Researcher: How does a nanobody grip a helical surface where methionine, leucine and phenylalanine lie among charged residues? That is the problem posed by this site on a DUF6291 domain-containing protein from Bacillota. Numbering runs sequentially along each chain, with no antibody scheme.

Target: MNRKKSFILYHDYRQHLELLSDEEKGKLLMALFEYSEDGVIPDFDGMLKMAFSFIKAQIDRDAAKYAAVCEKNRENIQRRWKKEDAEA

Starting nanobody: QVQLVESGGGLVQPGGSLRLSCAASGSTINFNLWGWYRQAPGEQRESVASMDSSGKASYADSVKGRFTISRDNAKNTVALQMNSLKPEDTAVYYCHAARYTAFGASHYWGQGTQVTVSS

Predicted complex (target, then binder):
């Protein structure tokens, strides 16, 4: 399936991130990239662990939605090509 | 309805000790993060200590070795033992509990208890 080239940080996350130090915010950001790109799960604890797990869950849901849309689009394109071939 | 109530604050001399306690009441919500925050006048609230559901504790660098967070499951309380107190520890201390799920997060705060460290 097609992999997303991005992930979304929702405005609702701000309230959770504001509980983190600036250093923790930086660690979180890079961990989200590594997770989204390579599936790497960091060894975090405390609030940092909770923020990561919460955002990861949404990344996973968004990725599943994207994959479903890509599959539907592929099916529509293939159906159109089969129809055009039959008319030729 | 969940309520967090702090106790144990007060005035103490530098080098002294205080033990803060926080009782959770209301429903039997399974919190997965507990902590203590503090806020001095004109400053942002900052994390002091936290404990996750595995029992792992984390501390701000400024309090490591002096403060200890603990839970008493039988009493449904969380505590902060504060030793070797310094004037810079003067703040309102807030009990914090959270429940994170895959779909949402809820945060619960106590009303705060004043800790004043002054000679």
């Amino acid at each position: 399936m097609n992999r997303k080239k991005s992930f979304i940080l929702y405005h609702d996350y701000r309230q959770h991130l504001e509980l983190l130090s600036d250093e923790e915010k930086g660690k979180l950001l890079m961990a989200l990239f590594e997770y989204s790109e390579d599936g790497v799960i960091p060894d975090f604890d405390g609030m940092l662990k909770m923020a990561f797990s919460f955002i990861k869950a949404q990344i996973d849901r968004d990725a599943a939605k994207y994959a479903a849309v890509c599959e539907k689009n592929r099916e529509n394109i293939q159906r159109r090509w089969k129809k055009e071939d039959a008319e030729a | 309805q969940v309520q967090l109530v702090e106790s144990g604050g007060g005035l103490v001399q530098p080098g002294g000790s205080l033990r803060l306690s926080c009782a959770a009441s209301g429903s039997t919500i399974n919190f997965n993060l507990w902590g203590w925050y503090r806020q001095a006048p004109g400053e942002q609230r900052e994390s002091v200590a936290s404990m996750d559901s595995s029992g792992k504790a984390s501390y701000a660098d400024s309090v490591k070795g002096r403060f200890t967070i603990s839970r008493d499951n039988a009493k449904n309380t969380v505590a902060l033992q504060m030793n070797s107190l310094k004037p810079e520890d003067t703040a309102v201390y807030y009990c914090h509990a959270a429940r994170y799920t895959a779909f949402g997060a809820s945060h619960y705060w106590g009303q705060g208890t004043q800790v004043t460290v002054s000679s």

Modeller: Every structure and outcome here is computed, not measured. Initially, the binder's Asn32, Leu33 and Tyr100 cover the target's hydrophobic patch of Met47, Met50 and Phe54. Around it, the binder's CDR3 reaches His16, Leu19 and Arg61, and its Trp109 rests on Leu19. Binder residues Asp52 and Lys56 form salt bridges with Lys49 and Asp45, respectively. Each candidate is compared with the reference, the best design so far.

Researcher: What does A102V do in CDR3?

Modeller: It comes out behind in the prediction. The backbone of Ala102 hydrogen-bonds to the target's Arg61, whereas the valine candidate has no reliable placement. A branched side chain may suit this loop's shape poorly.

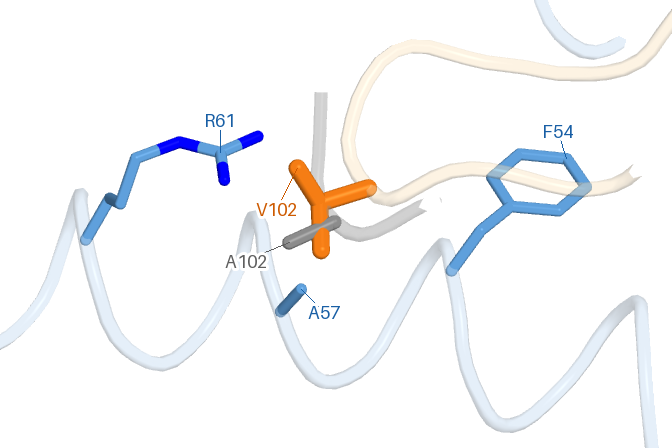
A102V near target Phe54, Ala57 and Arg61, with the old side chain gray, the new one orange and target residues blue. Here and below, any dashes link polar atoms that lie close in one sampled model; only those that persist from model to model count as bonds in the text.

Researcher: And T101N, next door?

Modeller: Predicted binding is weaker. Thr101 only grazes the target's Phe54, and with asparagine the binding mode is uncertain, so contacts offer no explanation.

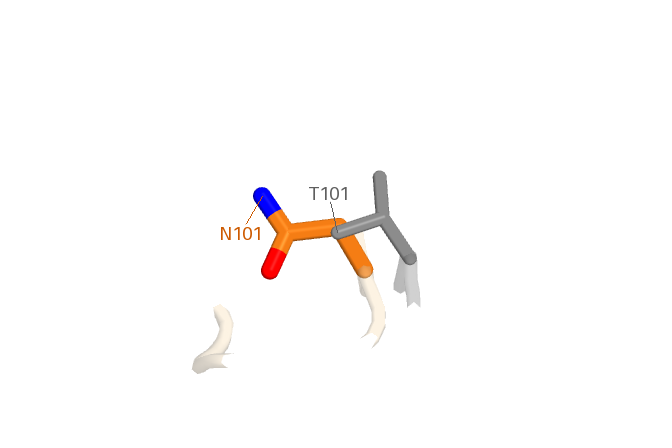
T101N, with no target residue close enough to draw.

Researcher: What about N32Y in CDR1 with A102Q?

Modeller: The pair is predicted to be harmful. In the reference, Asn32 lies against the target's Met50 and Ala102 bonds to Arg61. Both replacements are bulkier, but this candidate cannot be placed dependably, and either could be responsible.

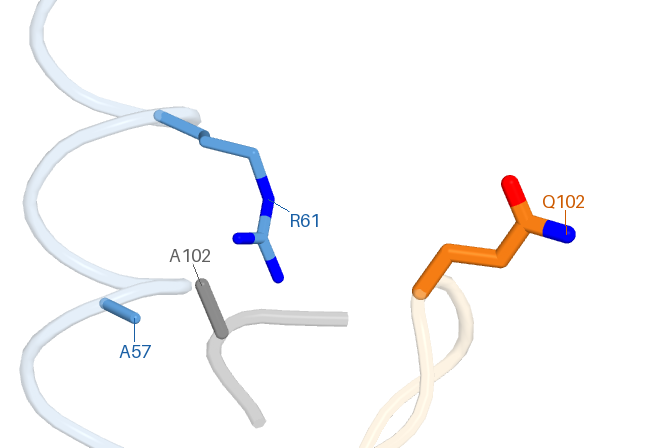
A102Q laid onto the earlier design's pose, near target Ala57 and Arg61.

Researcher: How does L33I fare in CDR1?

Modeller: It comes out ahead in the prediction and joins the reference. Like leucine, isoleucine nestles against the target's Gly46, Met47 and Met50, and the binder's His96 now meets Met47 too. Moving the branch may subtly improve the hydrophobic fit.

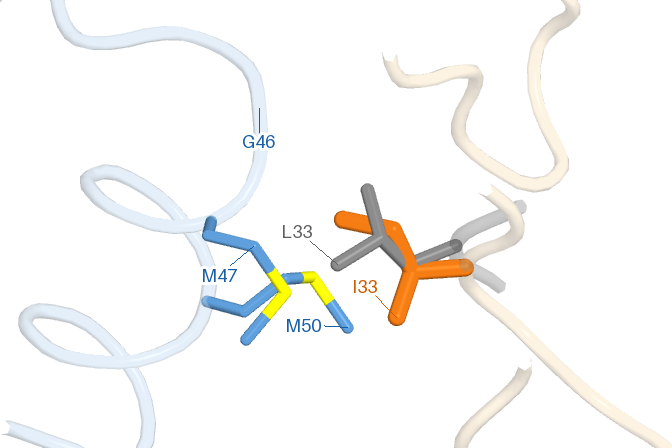
L33I beside target Gly46, Met47 and Met50.

Researcher: What happens with T101I and F103D in CDR3?

Modeller: They are predicted to be tolerated, and the reference stands. Ile101 has no lasting contact, while Asp103 replaces phenylalanine's packing against the target's Arg61 with a salt bridge. The binder shifts, gaining contacts with Leu19, but its Ile33 leaves Met50 and its Tyr100 leaves Met47 and Phe54. Gains and losses may cancel.

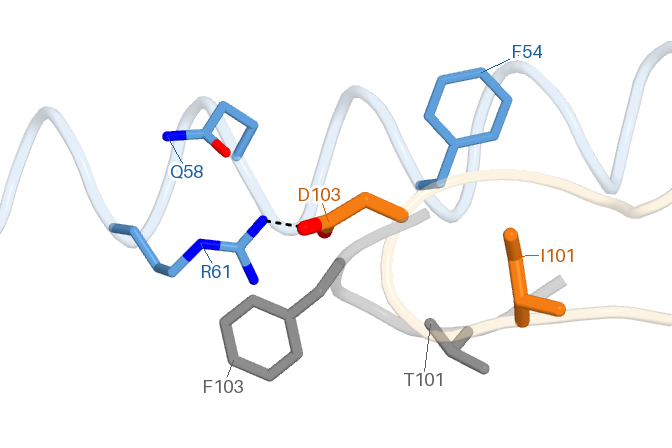
F103D and T101I with target Phe54, Gln58 and Arg61.

Researcher: And A102P with F103Y?

Modeller: Predicted binding is stronger, so both are carried forward. Pro102 keeps the backbone hydrogen bond to the target's Arg61, and Tyr103 lies against that arginine as phenylalanine does. Proline may stiffen the loop in a useful shape, although the unchanged contacts cannot tell us which mutation helps.

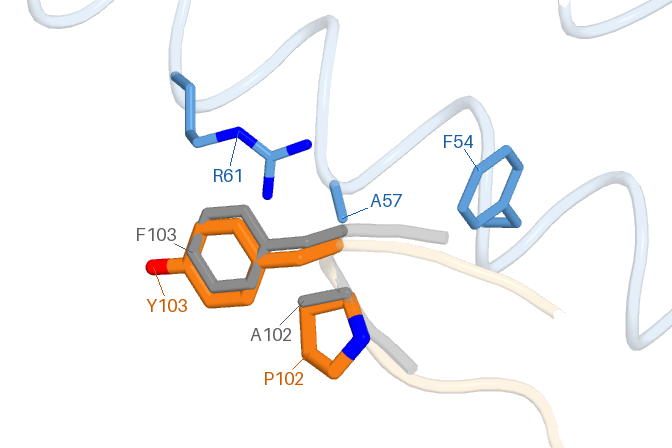
A102P and F103Y near target Phe54, Ala57 and Arg61.

Researcher: What about tyrosines in CDR1 and CDR3, I33Y and T101Y?

Modeller: They are predicted to be severely damaging. Ile33 fits against the target's Gly46, Met47 and Met50, and Thr101 brushes Phe54, but with both rings no trustworthy arrangement emerges. Crowding at either position is plausible.

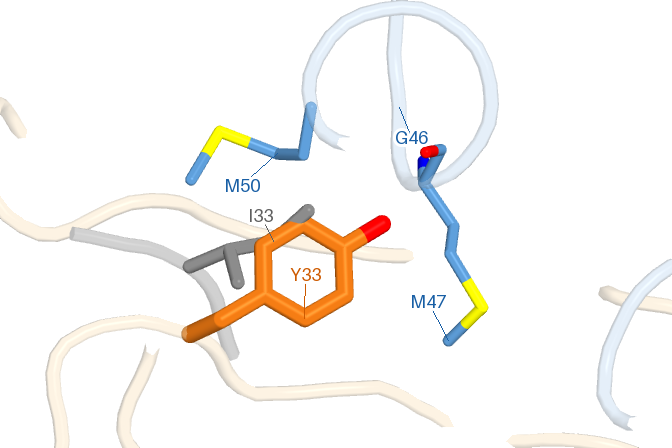
I33Y beside target Gly46, Met47 and Met50.

Researcher: How does I33L do together with A105M in CDR3?

Modeller: This pair is predicted to be advantageous and enters the reference. Leu33 keeps isoleucine's partners. Where Ala105 only skims the target's His16 and Phe54, the long, flexible Met105 settles against both, plus Met47 and Met50. The binder's Tyr100 gives up His16 and Met47 and meets Ser53. Since isoleucine is favored in the earlier comparison at 33, methionine probably drives the gain, though it is not tested alone.

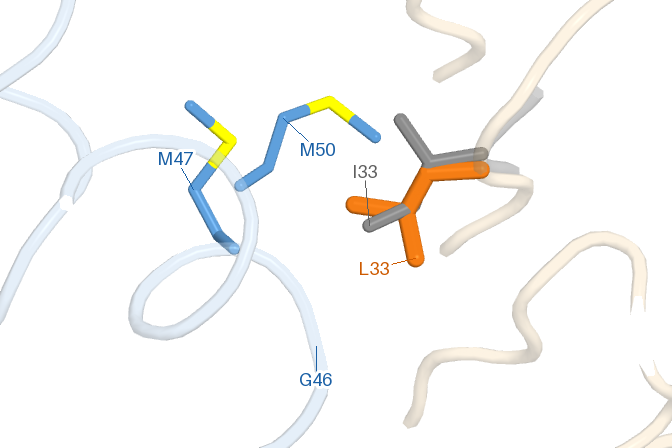
I33L beside target Gly46, Met47 and Met50.

Researcher: What follows from I29F in CDR1 and Y100L in CDR3?

Modeller: The candidate comes out ahead in the prediction, and both mutations stay. Neither residue at 29 makes steady contact with the target. Leu100 keeps tyrosine's contacts with Met50 and Phe54 but loses Ser53, including a hydrogen bond to its backbone. Leucine may fit better alongside the binder's Met105, or Phe29 may help indirectly.

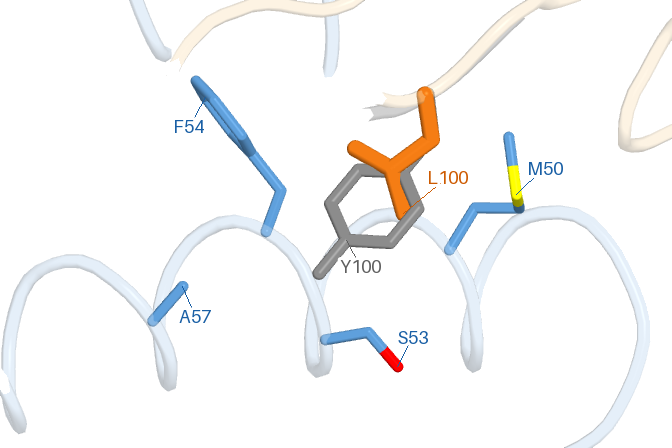
Y100L with target Met50, Ser53, Phe54 and Ala57.

Researcher: And L33Y with S58R in CDR2?

Modeller: Predicted binding is much weaker. Arg58 forms salt bridges with the target's Glu24 and Asp45, where serine hardly makes contact, and Tyr33 retains leucine's partners. However, the binder's Met105 loses Met47 and its Tyr37 loses Leu19. Tyr33 recurs in a steep decline, suggesting that its ring disturbs the neighboring packing, although it never appears alone.

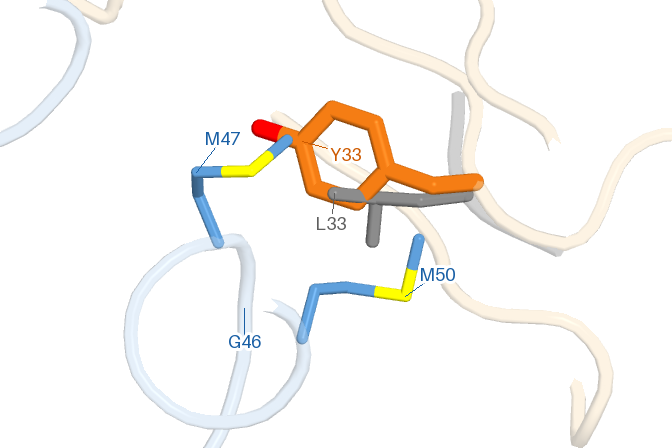
L33Y beside target Gly46, Met47 and Met50.

Researcher: What does S58T do by itself?

Modeller: It is predicted to be harmless, but is not kept. Serine just brushes the target's Asp45 and Gly46, while threonine rests against Asp45. An extra methyl group beside a charged residue probably offers little.

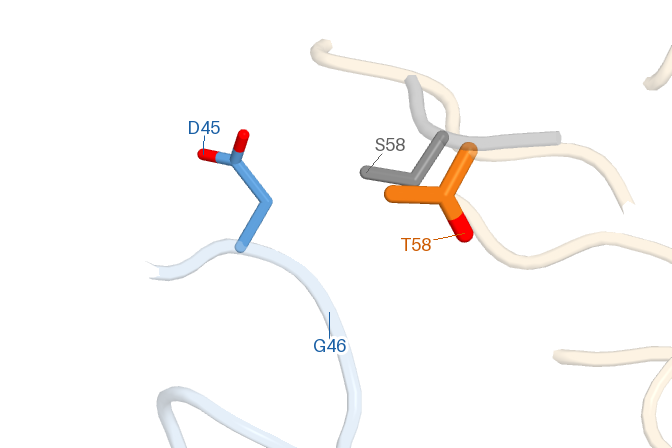
S58T near target Asp45 and Gly46.

Researcher: How about H96Y and H107T, at opposite ends of CDR3?

Modeller: Predicted binding is about the same, leaving the reference unchanged. Tyr96 meets the target's Met47 more fully than histidine does. Thr107 loses the hydrogen bond to His16 and the contact with Met47, and only grazes Leu19. Gains elsewhere, including a salt bridge from the binder's Lys56 to Asp43, may compensate.

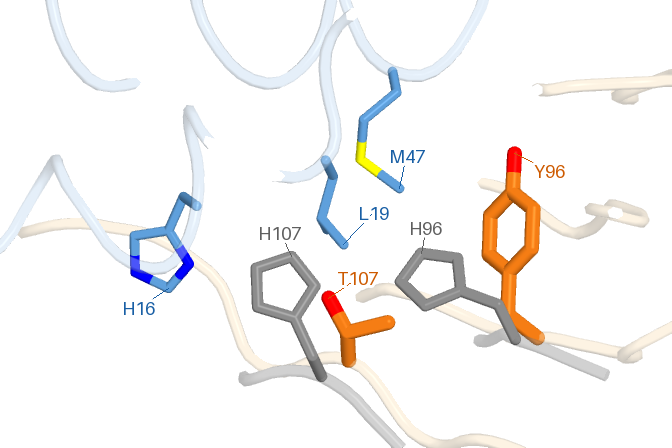
H107T and H96Y with target His16, Leu19 and Met47.

Researcher: And L100H with Y103N?

Modeller: That candidate falls behind in the prediction. His100 keeps the target's Met50 but loses Phe54, and Asn103 exchanges ring packing against Arg61 for a hydrogen bond. Both mutations add polarity, which may not repay the lost hydrophobic cover.

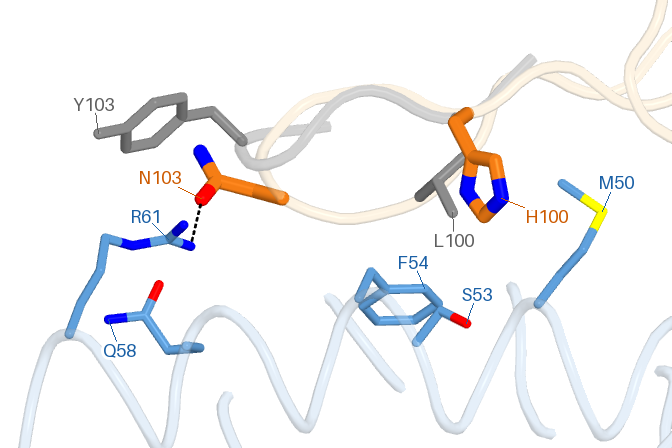
L100H and Y103N with target Met50, Phe54 and Arg61.

Researcher: What about L33A with G104A in CDR3?

Modeller: The combination is predicted to be damaging. Ala33 reaches only the target's Met50, and the binder's Met105 and His107 both lose Met47, although its Asp52 gains contacts with Asp45 and Gly46. Position 104 still just skims Phe54. Leaving Met47 poorly covered seems the likelier cause.

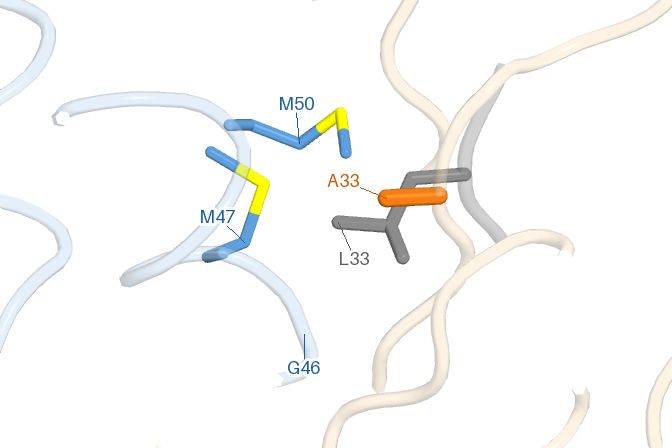
L33A beside target Gly46, Met47 and Met50.

Researcher: How do S50H in CDR2 and H107E fare?

Modeller: They are predicted to be harmful. The binder's His50 presses against the target's Gly46, which serine scarcely reaches. Glu107 still hydrogen-bonds to His16 but loses Leu19 and Met47. The threonine candidate largely sheds those contacts without a net cost, so the added charge or the bulk of His50 may be the trouble.

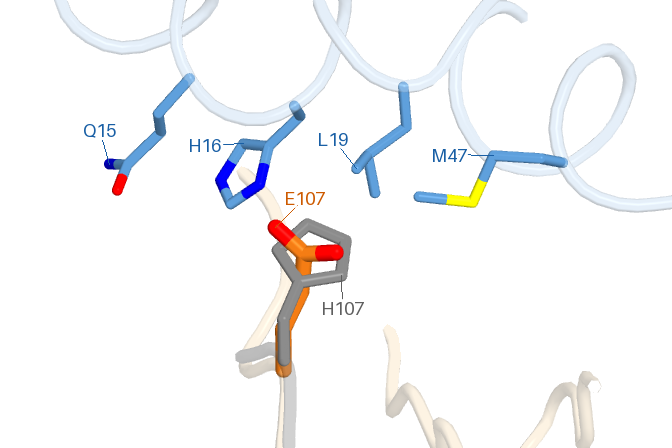
H107E with target Gln15, His16, Leu19 and Met47.

Researcher: And A98V with G104Q, both in CDR3?

Modeller: Predicted binding is stronger, and both are adopted. Val98 lightly touches the target's Met47 as well as the Met50 that alanine grazes, and Gln104, like glycine, only brushes Phe54. The binder's Asp52 regains its salt bridge with Lys49, while its Asn32 loses Met50 and its Tyr37 loses Leu19. These contacts do not clearly explain the gain.

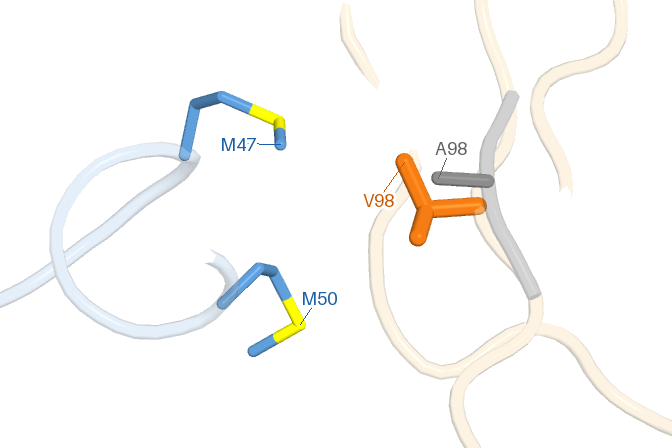
A98V near target Met47 and Met50.

Researcher: Which design is best overall?

Modeller: That last candidate, which comes out far ahead of the start in the prediction and has a confidently modelled interface. It carries I29F, A98V, Y100L, A102P, F103Y, G104Q and A105M, with leucine restored at 33.

Its sequence: QVQLVESGGGLVQPGGSLRLSCAASGSTFNFNLWGWYRQAPGEQRESVASMDSSGKASYADSVKGRFTISRDNAKNTVALQMNSLKPEDTAVYYCHAVRLTPYQMSHYWGQGTQVTVSS

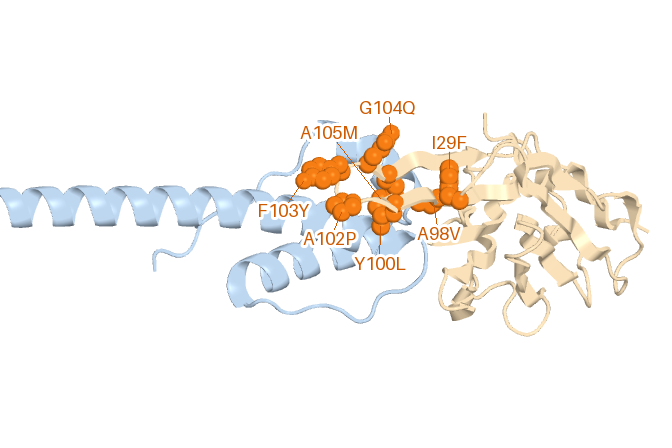
The final complex, with the target pale blue, the binder pale orange and side chains that differ from the start as orange spheres.

Researcher: So what does this target want from a binder?

Modeller: The predictions favor nonaromatic hydrophobic side chains over the target's Met47, Met50 and Phe54: leucine or isoleucine at binder position 33, leucine at 100 and methionine at 105. At Arg61, they favor a backbone hydrogen bond from Pro102 with an aromatic ring at 103. Around the edge, the best design pairs its Asp52 with Lys49, Lys56 with Asp45, His107 with His16 and Trp109 with Leu19, though His107 appears replaceable.

The predictions disfavor valine at 102 and asparagine at 101. On the less certain evidence of paired mutations, they also argue against tyrosine or alanine at 33, histidine at 100 and glutamate at 107. New salt bridges bring no predicted gain in the candidates where hydrophobic packing around Met47 gives way.